The target is a halobacterial output domain-containing protein from Halobacteria, and the sequence used may cover only one domain of it.

Target sequence: MGERRTDDRPASARVLDAVAAAEGVRPCEIDARLYDVVDPDALNDLFRDAESRTTLTFPFCGYIVTVHGGGEIELSSVDG

The binder is a 121-residue nanobody (VHH), with the starting sequence: QVQLQESGGGLVQAGGSLRLSCTYSGQISSLYIIGWFRQAPGKERETVATILLANGATQYADAVKGRFTISRDNAKDTVYLEMNSLKPEDTAVYYCASRSILRPRDAYDNWGQGTQVTVSS

In silico complex, binder last:
């Protein structure tokens, strides 16, 4: 699935999909709402046309999530 | 702590224009949103317009689209609200407020003192 849908999705949806994949669940099964840790509309606005060096890092669902302007979502463990 | 100070309010005739300024200081970064809000007597405070300092992304209430423009000058630590084609229903106290995008979604936690805008018919 090379992934026009992934490329077209707002940053908030990409975060949910990355975390759901890491957890082995569907995005709708993640009880912790992204709204509890970041404003998803502001996140999407920030990354709509972001340059690749733009980054934002926040904790979500037991991960440290890093969003990159090039579209990549990086996950690391909160204990790591 | 973030500190906000509004200026530029006044009395203007319908159809006229005003520009409000919101100067901010303290612990603020490009990851903050500055918003303009207004409250008329007997009414609840409502959002007018917001701007994300990092990239200038804006949102507007439907009632002001096409008439008001929010803008920023990060070098001067100032956000502006240009209000054109003013109507009597725009009469209110206007407030600026800030929040970080990295906080739980919802609360603007730093507010200015407000500036009165009165639009005569």
């Amino acid at each position: 699935m090379g992934e026009r849908r992934t490329d077209d999705r707002p940053a908030s949806a990409r975060v949910l999909d990355a975390v759901a994949a890491a957890e082995g669940v569907r995005p709708c099964e993640i009880d912790a709402r992204l709204y509890d840790v970041v404003d998803p509309d502001a996140l999407n606005d920030l990354f709509r046309d972001a340059e690749s060096r733009t980054t934002l890092t926040f904790p979500f669902c037991g991960y440290i999530v890093t969003v990159h302007g090039g579209g990549e979502i990086e996950l690391s463990s909160v204990d790591g | 702590q973030v500190q906000l100070q509004e200026s530029g309010g006044g009395l203007v005739q319908a159809g006229g224009s005003l520009r409000l300024s919101c100067t901010y200081s303290g612990q603020i970064s490009s990851l903050y949103i500055i918003g303009w809000f207004r409250q008329a007597p007997g009414k609840e405070r409502e959002t007018v317009a917001t701007i994300l300092l990092a990239n200038g992304a804006t949102q507007y209430a439907d009632a002001v689209k096409g008439r008001f423009t929010i803008s920023r000058d990060n070098a001067k630590d100032t956000v502006y609200l240009e209000m054109n084609s003013l109507k009597p229903e725009d009469t209110a106290v206007y407030y600026c407020a800030s929040r970080s995008i990295l906080r739980p979604r919802d609360a603007y936690d730093n507010w200015g003192q407000g500036t009165q805008v009165t639009v005569s018919s």

The site spans helical target residues Y35, D36, V37, A42, D45 and L46, loop residues V38 and D39, and the strand from T55 to F58, mixing nonpolar side chains with acidic ones. Residues are numbered sequentially along each chain, not by an antibody scheme. All structures and binding outcomes here come from computation, not from experiment.

At the start, binder L31 in CDR1 rests on target L56. In CDR2, L52 meets target L46, while N55 and A57 contact target D45. In CDR3, R99 and I101 engage target D39, L102 lies against target V38 and L56, and R105 against target Y35. Each round mutates the parent, meaning the best binder design so far.

## Round 1: L31F and A57S

Of the starting design and the L31F/A57S variant, the better predicted binder is the variant. F31 keeps the leucine's contact with target L56 and also reaches target L46. Where A57 only packed against target D45, the serine hydroxyl hydrogen-bonds to it. Both changes suit their surroundings, but their contributions cannot be separated. The variant becomes the parent.

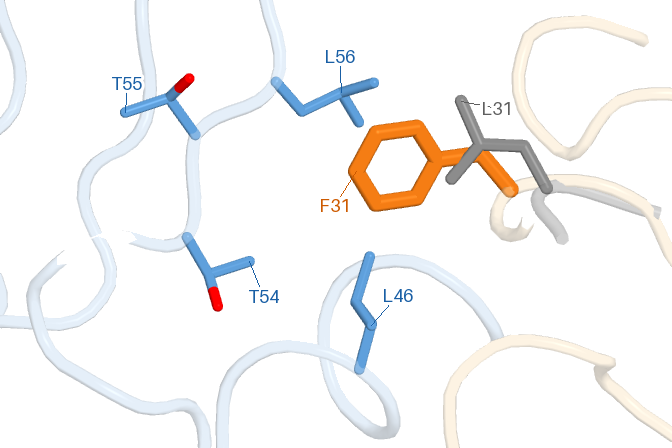
L31F beside target L46, T54, T55 and L56, with the old side chain gray, the new one orange and target residues blue. These views use one predicted model apiece and draw its polar contacts as dashes; the text follows the consensus of the predictions, so the two can differ.

## Round 2: F31K and I101V

The F31K/I101V variant looks like a far worse binder than the parent in the prediction, and has no reliable pose. Lysine puts a charge where F31 covered target L46 and L56, while valine shortens the side chain that met target A42. Either could be responsible.

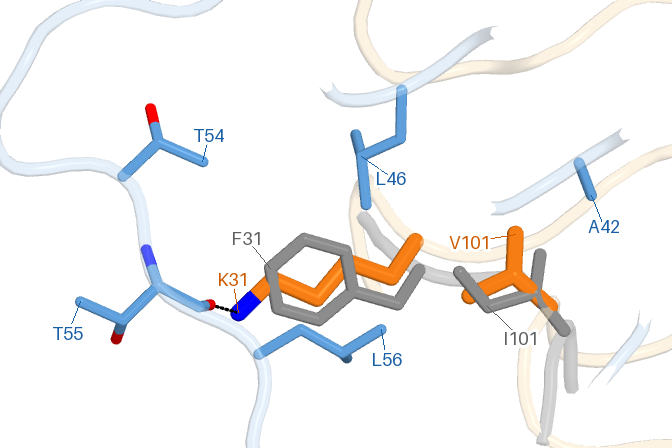
I101V and F31K with target A42, L46 and L56.

## Round 3: I101L

The I101L variant, set against the parent, is predicted to be a weaker binder. Leucine retains the backbone hydrogen bond to target D39 and the contact with target A42, but neighboring binder L102 loses its packing on target V38. Moving the side-chain branch may disturb how this part of CDR3 sits.

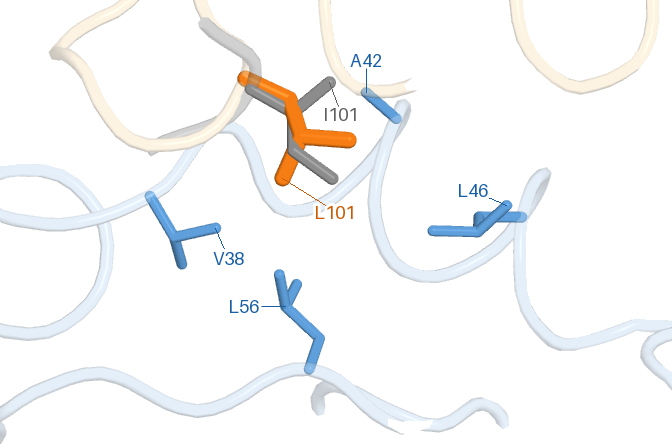
I101L with target V38, A42, L46 and L56.

## Round 4: S29T

With S29T applied, predicted binding is maintained. Neither serine nor threonine at this CDR1 position makes a lasting contact with the target, so the added methyl group probably has little to affect. The parent is kept.

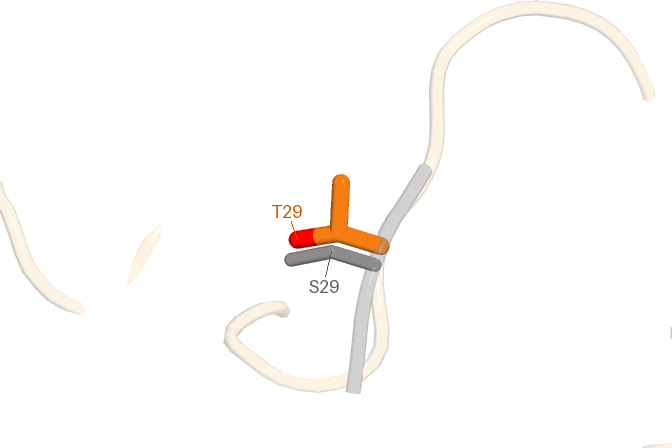
S29T, with no target residue close enough to be drawn.

## Round 5: F31A and G56S

Between the parent and the F31A/G56S variant, the parent is by far the better predicted binder. The variant cannot be placed with confidence. Alanine removes the ring that spanned target L46 and L56, a plausible cause. Binder G56 has no stable target contact, but replacing a glycine can strain a loop, so G56S may also contribute.

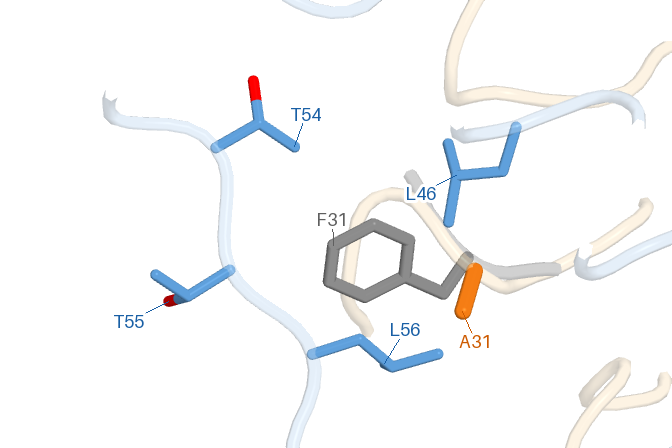
F31A with target L46, T54, T55 and L56.

## Round 6: L102W

The L102W variant looks like a much poorer binder than the parent, with no dependable modelled pose. In the parent, CDR3 residue L102 nestles among target V38, L56 and F58. Tryptophan is also hydrophobic, but its rigid indole is probably too large for that space.

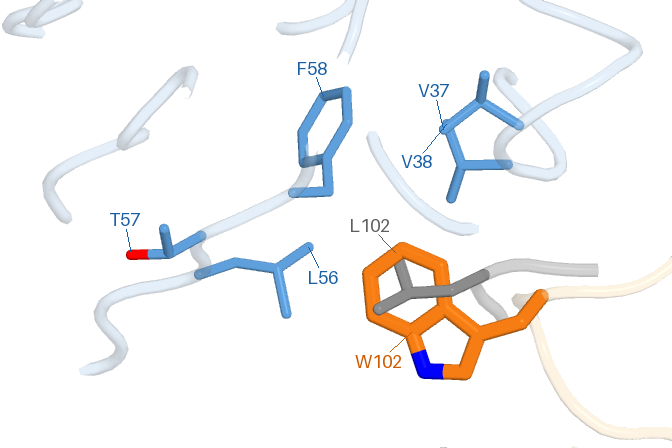
L102W with target V37, V38, L56, T57 and F58.

## Round 7: F31Y and P104G

The F31Y/P104G variant, set against the parent, is a roughly equivalent binder by prediction. Y31 preserves the packing on target L46 and L56 and adds a hydrogen bond to the backbone of target T55. In CDR3, P104 only grazes target Y35 and D36, and glycine brushes Y35 through D39 just as lightly. The mutations may each be neutral or may offset each other, and neither is kept.

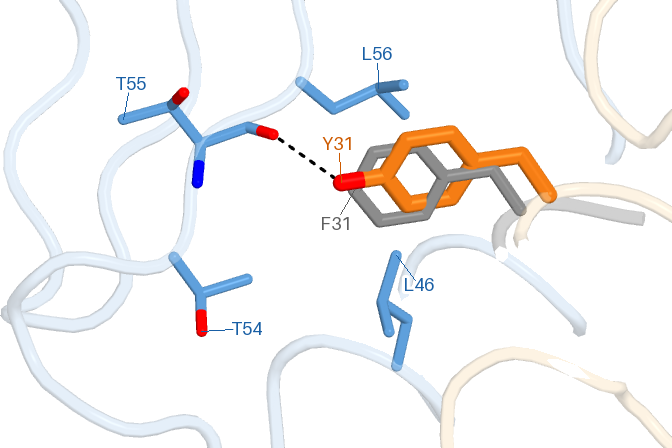
F31Y with target L46, T54, T55 and L56.

## Round 8: S57K and R105K

With S57K and R105K applied, binding is expected to be reduced. K57 trades the hydrogen bond to target D45 for packing and brings a positive charge near target R48, which may repel it. Binder R105, which in this parent forms salt bridges with target D39 and D41, becomes a lysine that pairs with D41 but merely packs on D39. The cost cannot be assigned to one mutation.

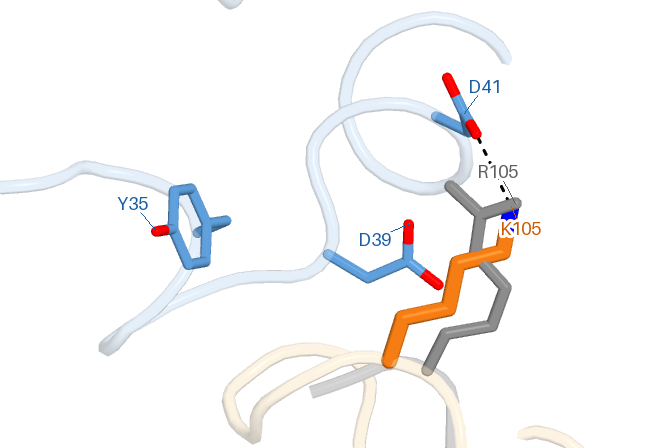
R105K with target Y35, D39 and D41.

## Round 9: R105V

Of the parent and the R105V variant, neither is the better predicted binder. Valine packs on target D39 and gives up the salt bridges to D39 and D41. Those ion pairs may be worth little, as is common where water competes for the charges. This points tentatively to S57K as the liability in round 8. The parent retains R105.

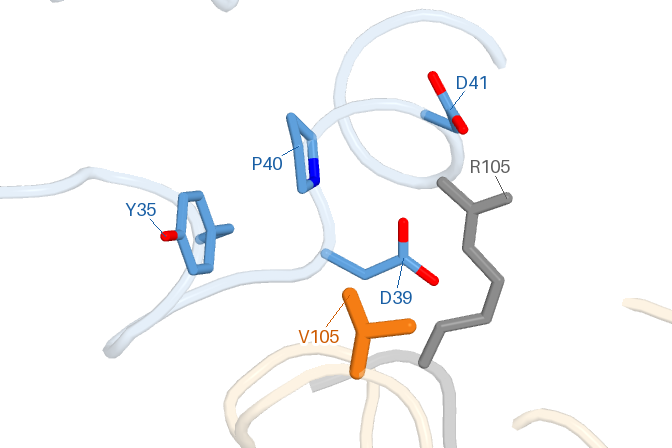
R105V with target Y35, D39, P40 and D41.

## Round 10: R103K

The R103K variant is predicted to bind neither better nor worse than the parent. At this CDR3 position, both side chains are positive and only skim target V37, V38 and D39, so little changes at the interface. The mutation is not carried forward.

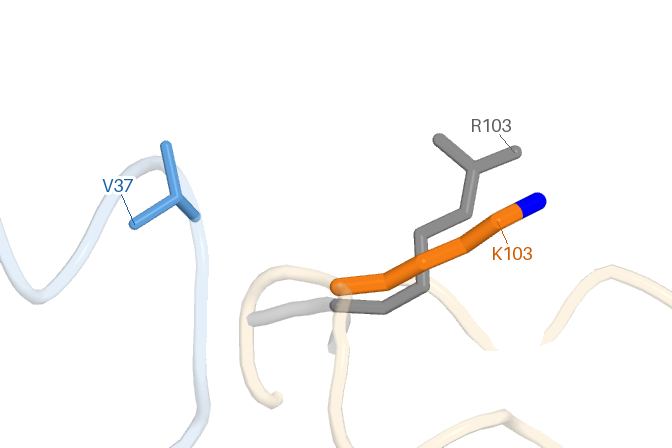
R103K beside target V37.

## Round 11: L52R

The L52R variant, set against the parent, is a far weaker predicted binder and finds no convincing pose. Binder L52 lies against target L46. Although acidic target residues are nearby, a long, charged arginine seems a poor substitute for this leucine-to-leucine contact.

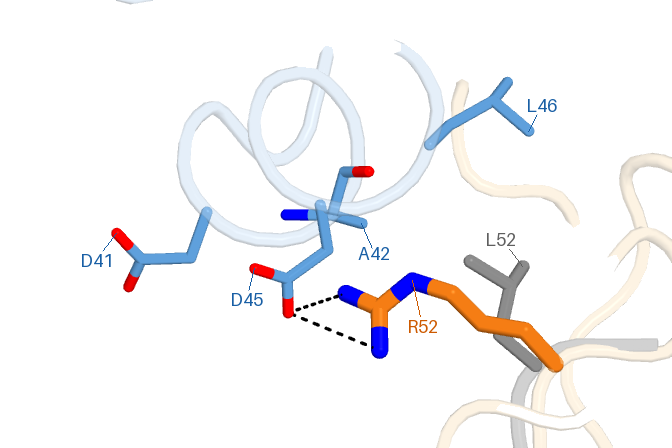
L52R with target D41, A42, D45 and L46.

## Round 12: N55W and R105H

With N55W and R105H applied, predicted binding falls sharply and the pose becomes uncertain. In the parent, N55 hydrogen-bonds to the backbone of target D45, and R105 pairs with target D39 and D41. Since position 105 tolerates valine, the bulky tryptophan in place of a small polar residue is the likelier cause, though it is not tested alone.

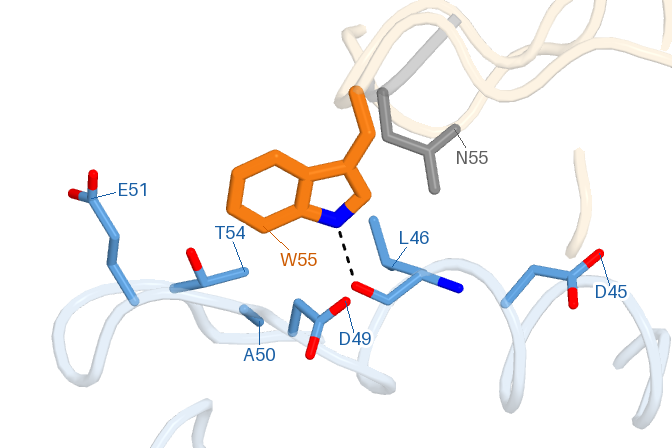
N55W with target D45, L46, D49, A50, E51 and T54.

## Round 13: R99W

Of the parent and the R99W variant, the prediction strongly favors the parent. No trustworthy pose emerges for the variant. Tryptophan cannot replace the salt bridge from binder R99 to target D39. Either the lost charge or the bulky ring could explain the result.

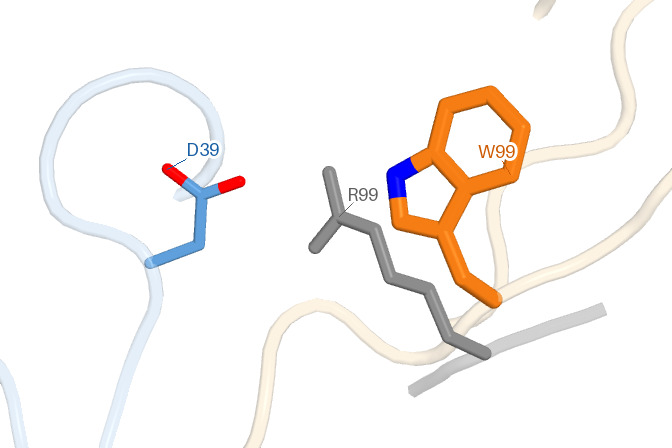
R99W beside target D39.

## Round 14: F31V

The F31V variant looks like a far worse binder than the parent, and its modelled placement is unreliable. Valine is nonpolar but probably too short to bridge target L46 and L56 as F31 does. This single mutation suggests that position 31 needs reach as well as hydrophobicity, consistent with rounds 2 and 5.

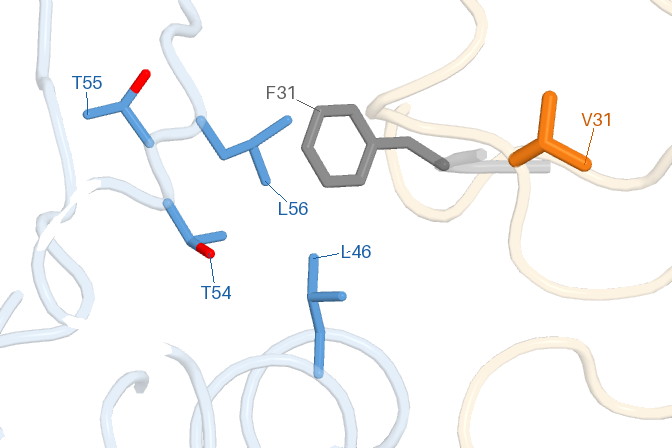
F31V with target L46, T54, T55 and L56.

## Round 15: S57Y and R103W

The S57Y/R103W variant, set against the parent, is a weaker predicted binder. Y57 loses the hydrogen bond to target D45, instead packing on D45 and R48 and hydrogen-bonding to R48 and D49. Unlike the loosely placed R103, W103 packs on target V37 and P59 and makes a backbone hydrogen bond with V37. Binder P104 gains packing on target V38 and D39, while R105 loses its salt bridge to target D41. This broader interface does not readily explain the decline.

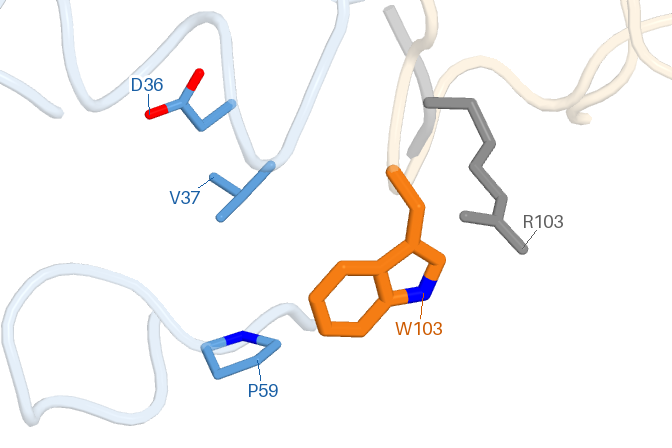
R103W with target D36, V37 and P59.

## Round 16: A107G

With A107G applied, predicted binding is greatly enhanced. Neither alanine nor glycine at this CDR3 position holds a contact with the target. However, binder P104 now packs on target Y35, V38 and D39, while R105 loses its salt bridge to target D41. Removing the methyl group may let the loop settle closer to the target. P104 also gained packing in round 15, so that alone may not account for the improvement. The variant becomes the parent.

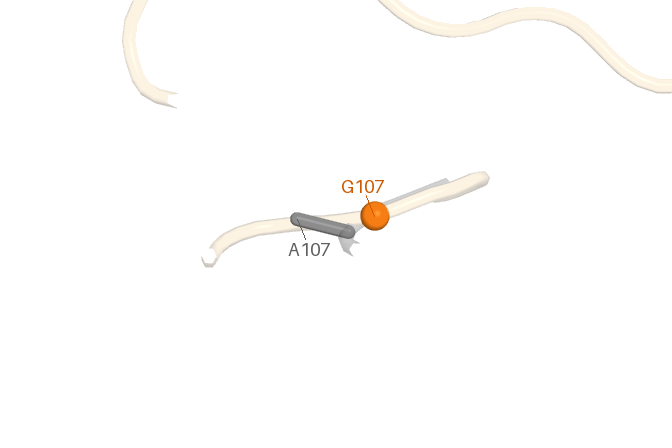
A107G, with no target residue near enough to be shown.

## Round 17: F31Y and S57V

Of the new parent and the F31Y/S57V variant, the better predicted binder is the parent. Y31 again packs on target L46 and L56 and hydrogen-bonds to the backbone of target T55. V57 has no hydroxyl to bond with target D45 and hardly reaches it. Because F31Y appeared without a net penalty in round 7, S57V is the stronger suspect, although neither is isolated.

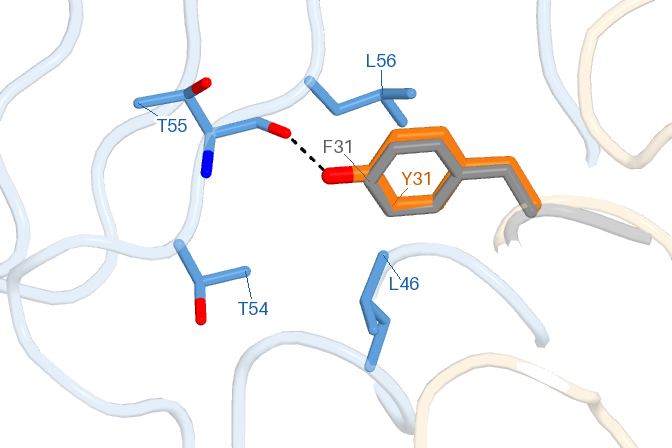
F31Y with target L46, T54, T55 and L56.

## Round 18: F31E and P104S

The F31E/P104S variant looks like a much worse binder than the parent, with no credible predicted pose. Glutamate sets a negative charge against target L46 and L56, on an already acidic surface. Serine replaces the proline ring that now lies along target Y35, V37, V38 and D39. Both changes could be damaging.

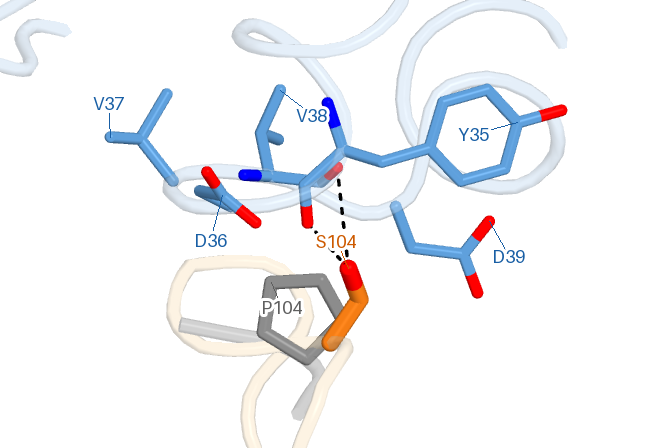
P104S with target Y35, D36, V37, V38 and D39.

## Round 19: I101Y

The I101Y variant, set against the parent, is predicted to be a far weaker binder and lacks a well-defined pose. Binder I101 packs on target A42 while its backbone bonds to that of target D39. Tyrosine probably crowds this close approach, where even leucine is unfavorable. The parent is kept.

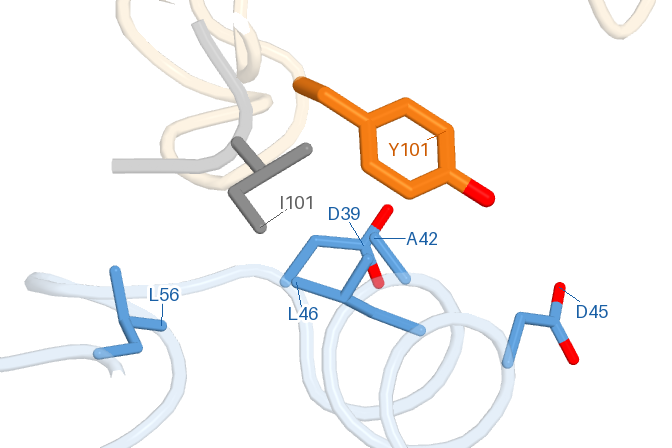
I101Y with target D39, A42, D45, L46 and L56.

## The final design and what the target favors

The best design overall carries L31F, A57S and A107G. It is predicted to bind far better than the starting nanobody, with moderate confidence in the modelled interface.

Final sequence: QVQLQESGGGLVQAGGSLRLSCTYSGQISSFYIIGWFRQAPGKERETVATILLANGSTQYADAVKGRFTISRDNAKDTVYLEMNSLKPEDTAVYYCASRSILRPRDGYDNWGQGTQVTVSS

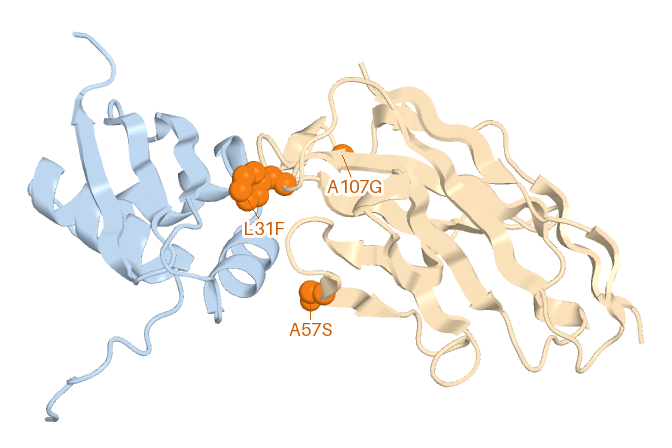
The final complex, with the target pale blue, the binder pale orange and the side chains that differ from the start as orange spheres.

The predictions favor closely fitted nonpolar side chains over the target's hydrophobic patch. On the binder, these are an aromatic residue at 31 across target L46 and L56, leucine at 52 near target L46, isoleucine at 101 on target A42, and leucine at 102 among target V38, L56 and F58. Variants with small or charged residues at 31, arginine at 52, or larger aromatics at 101 or 102 fare very poorly.

At the acidic positions, the predictions favor binder R99 paired with target D39, the backbone bond from I101 to D39, and serine at 57 bonded to target D45. Every variant that replaces S57 is predicted to bind less well, though each carries another mutation. Tryptophan at 55 or 99 is best avoided.

Binder positions 29, 103 and 105 tolerate some substitution in the earlier parent, and R105 ends up against target Y35 and D36, suggesting that its partners are not fixed. Finally, the predictions favor glycine at 107, probably because it lets CDR3 lay P104 along target Y35 and V37 to D39.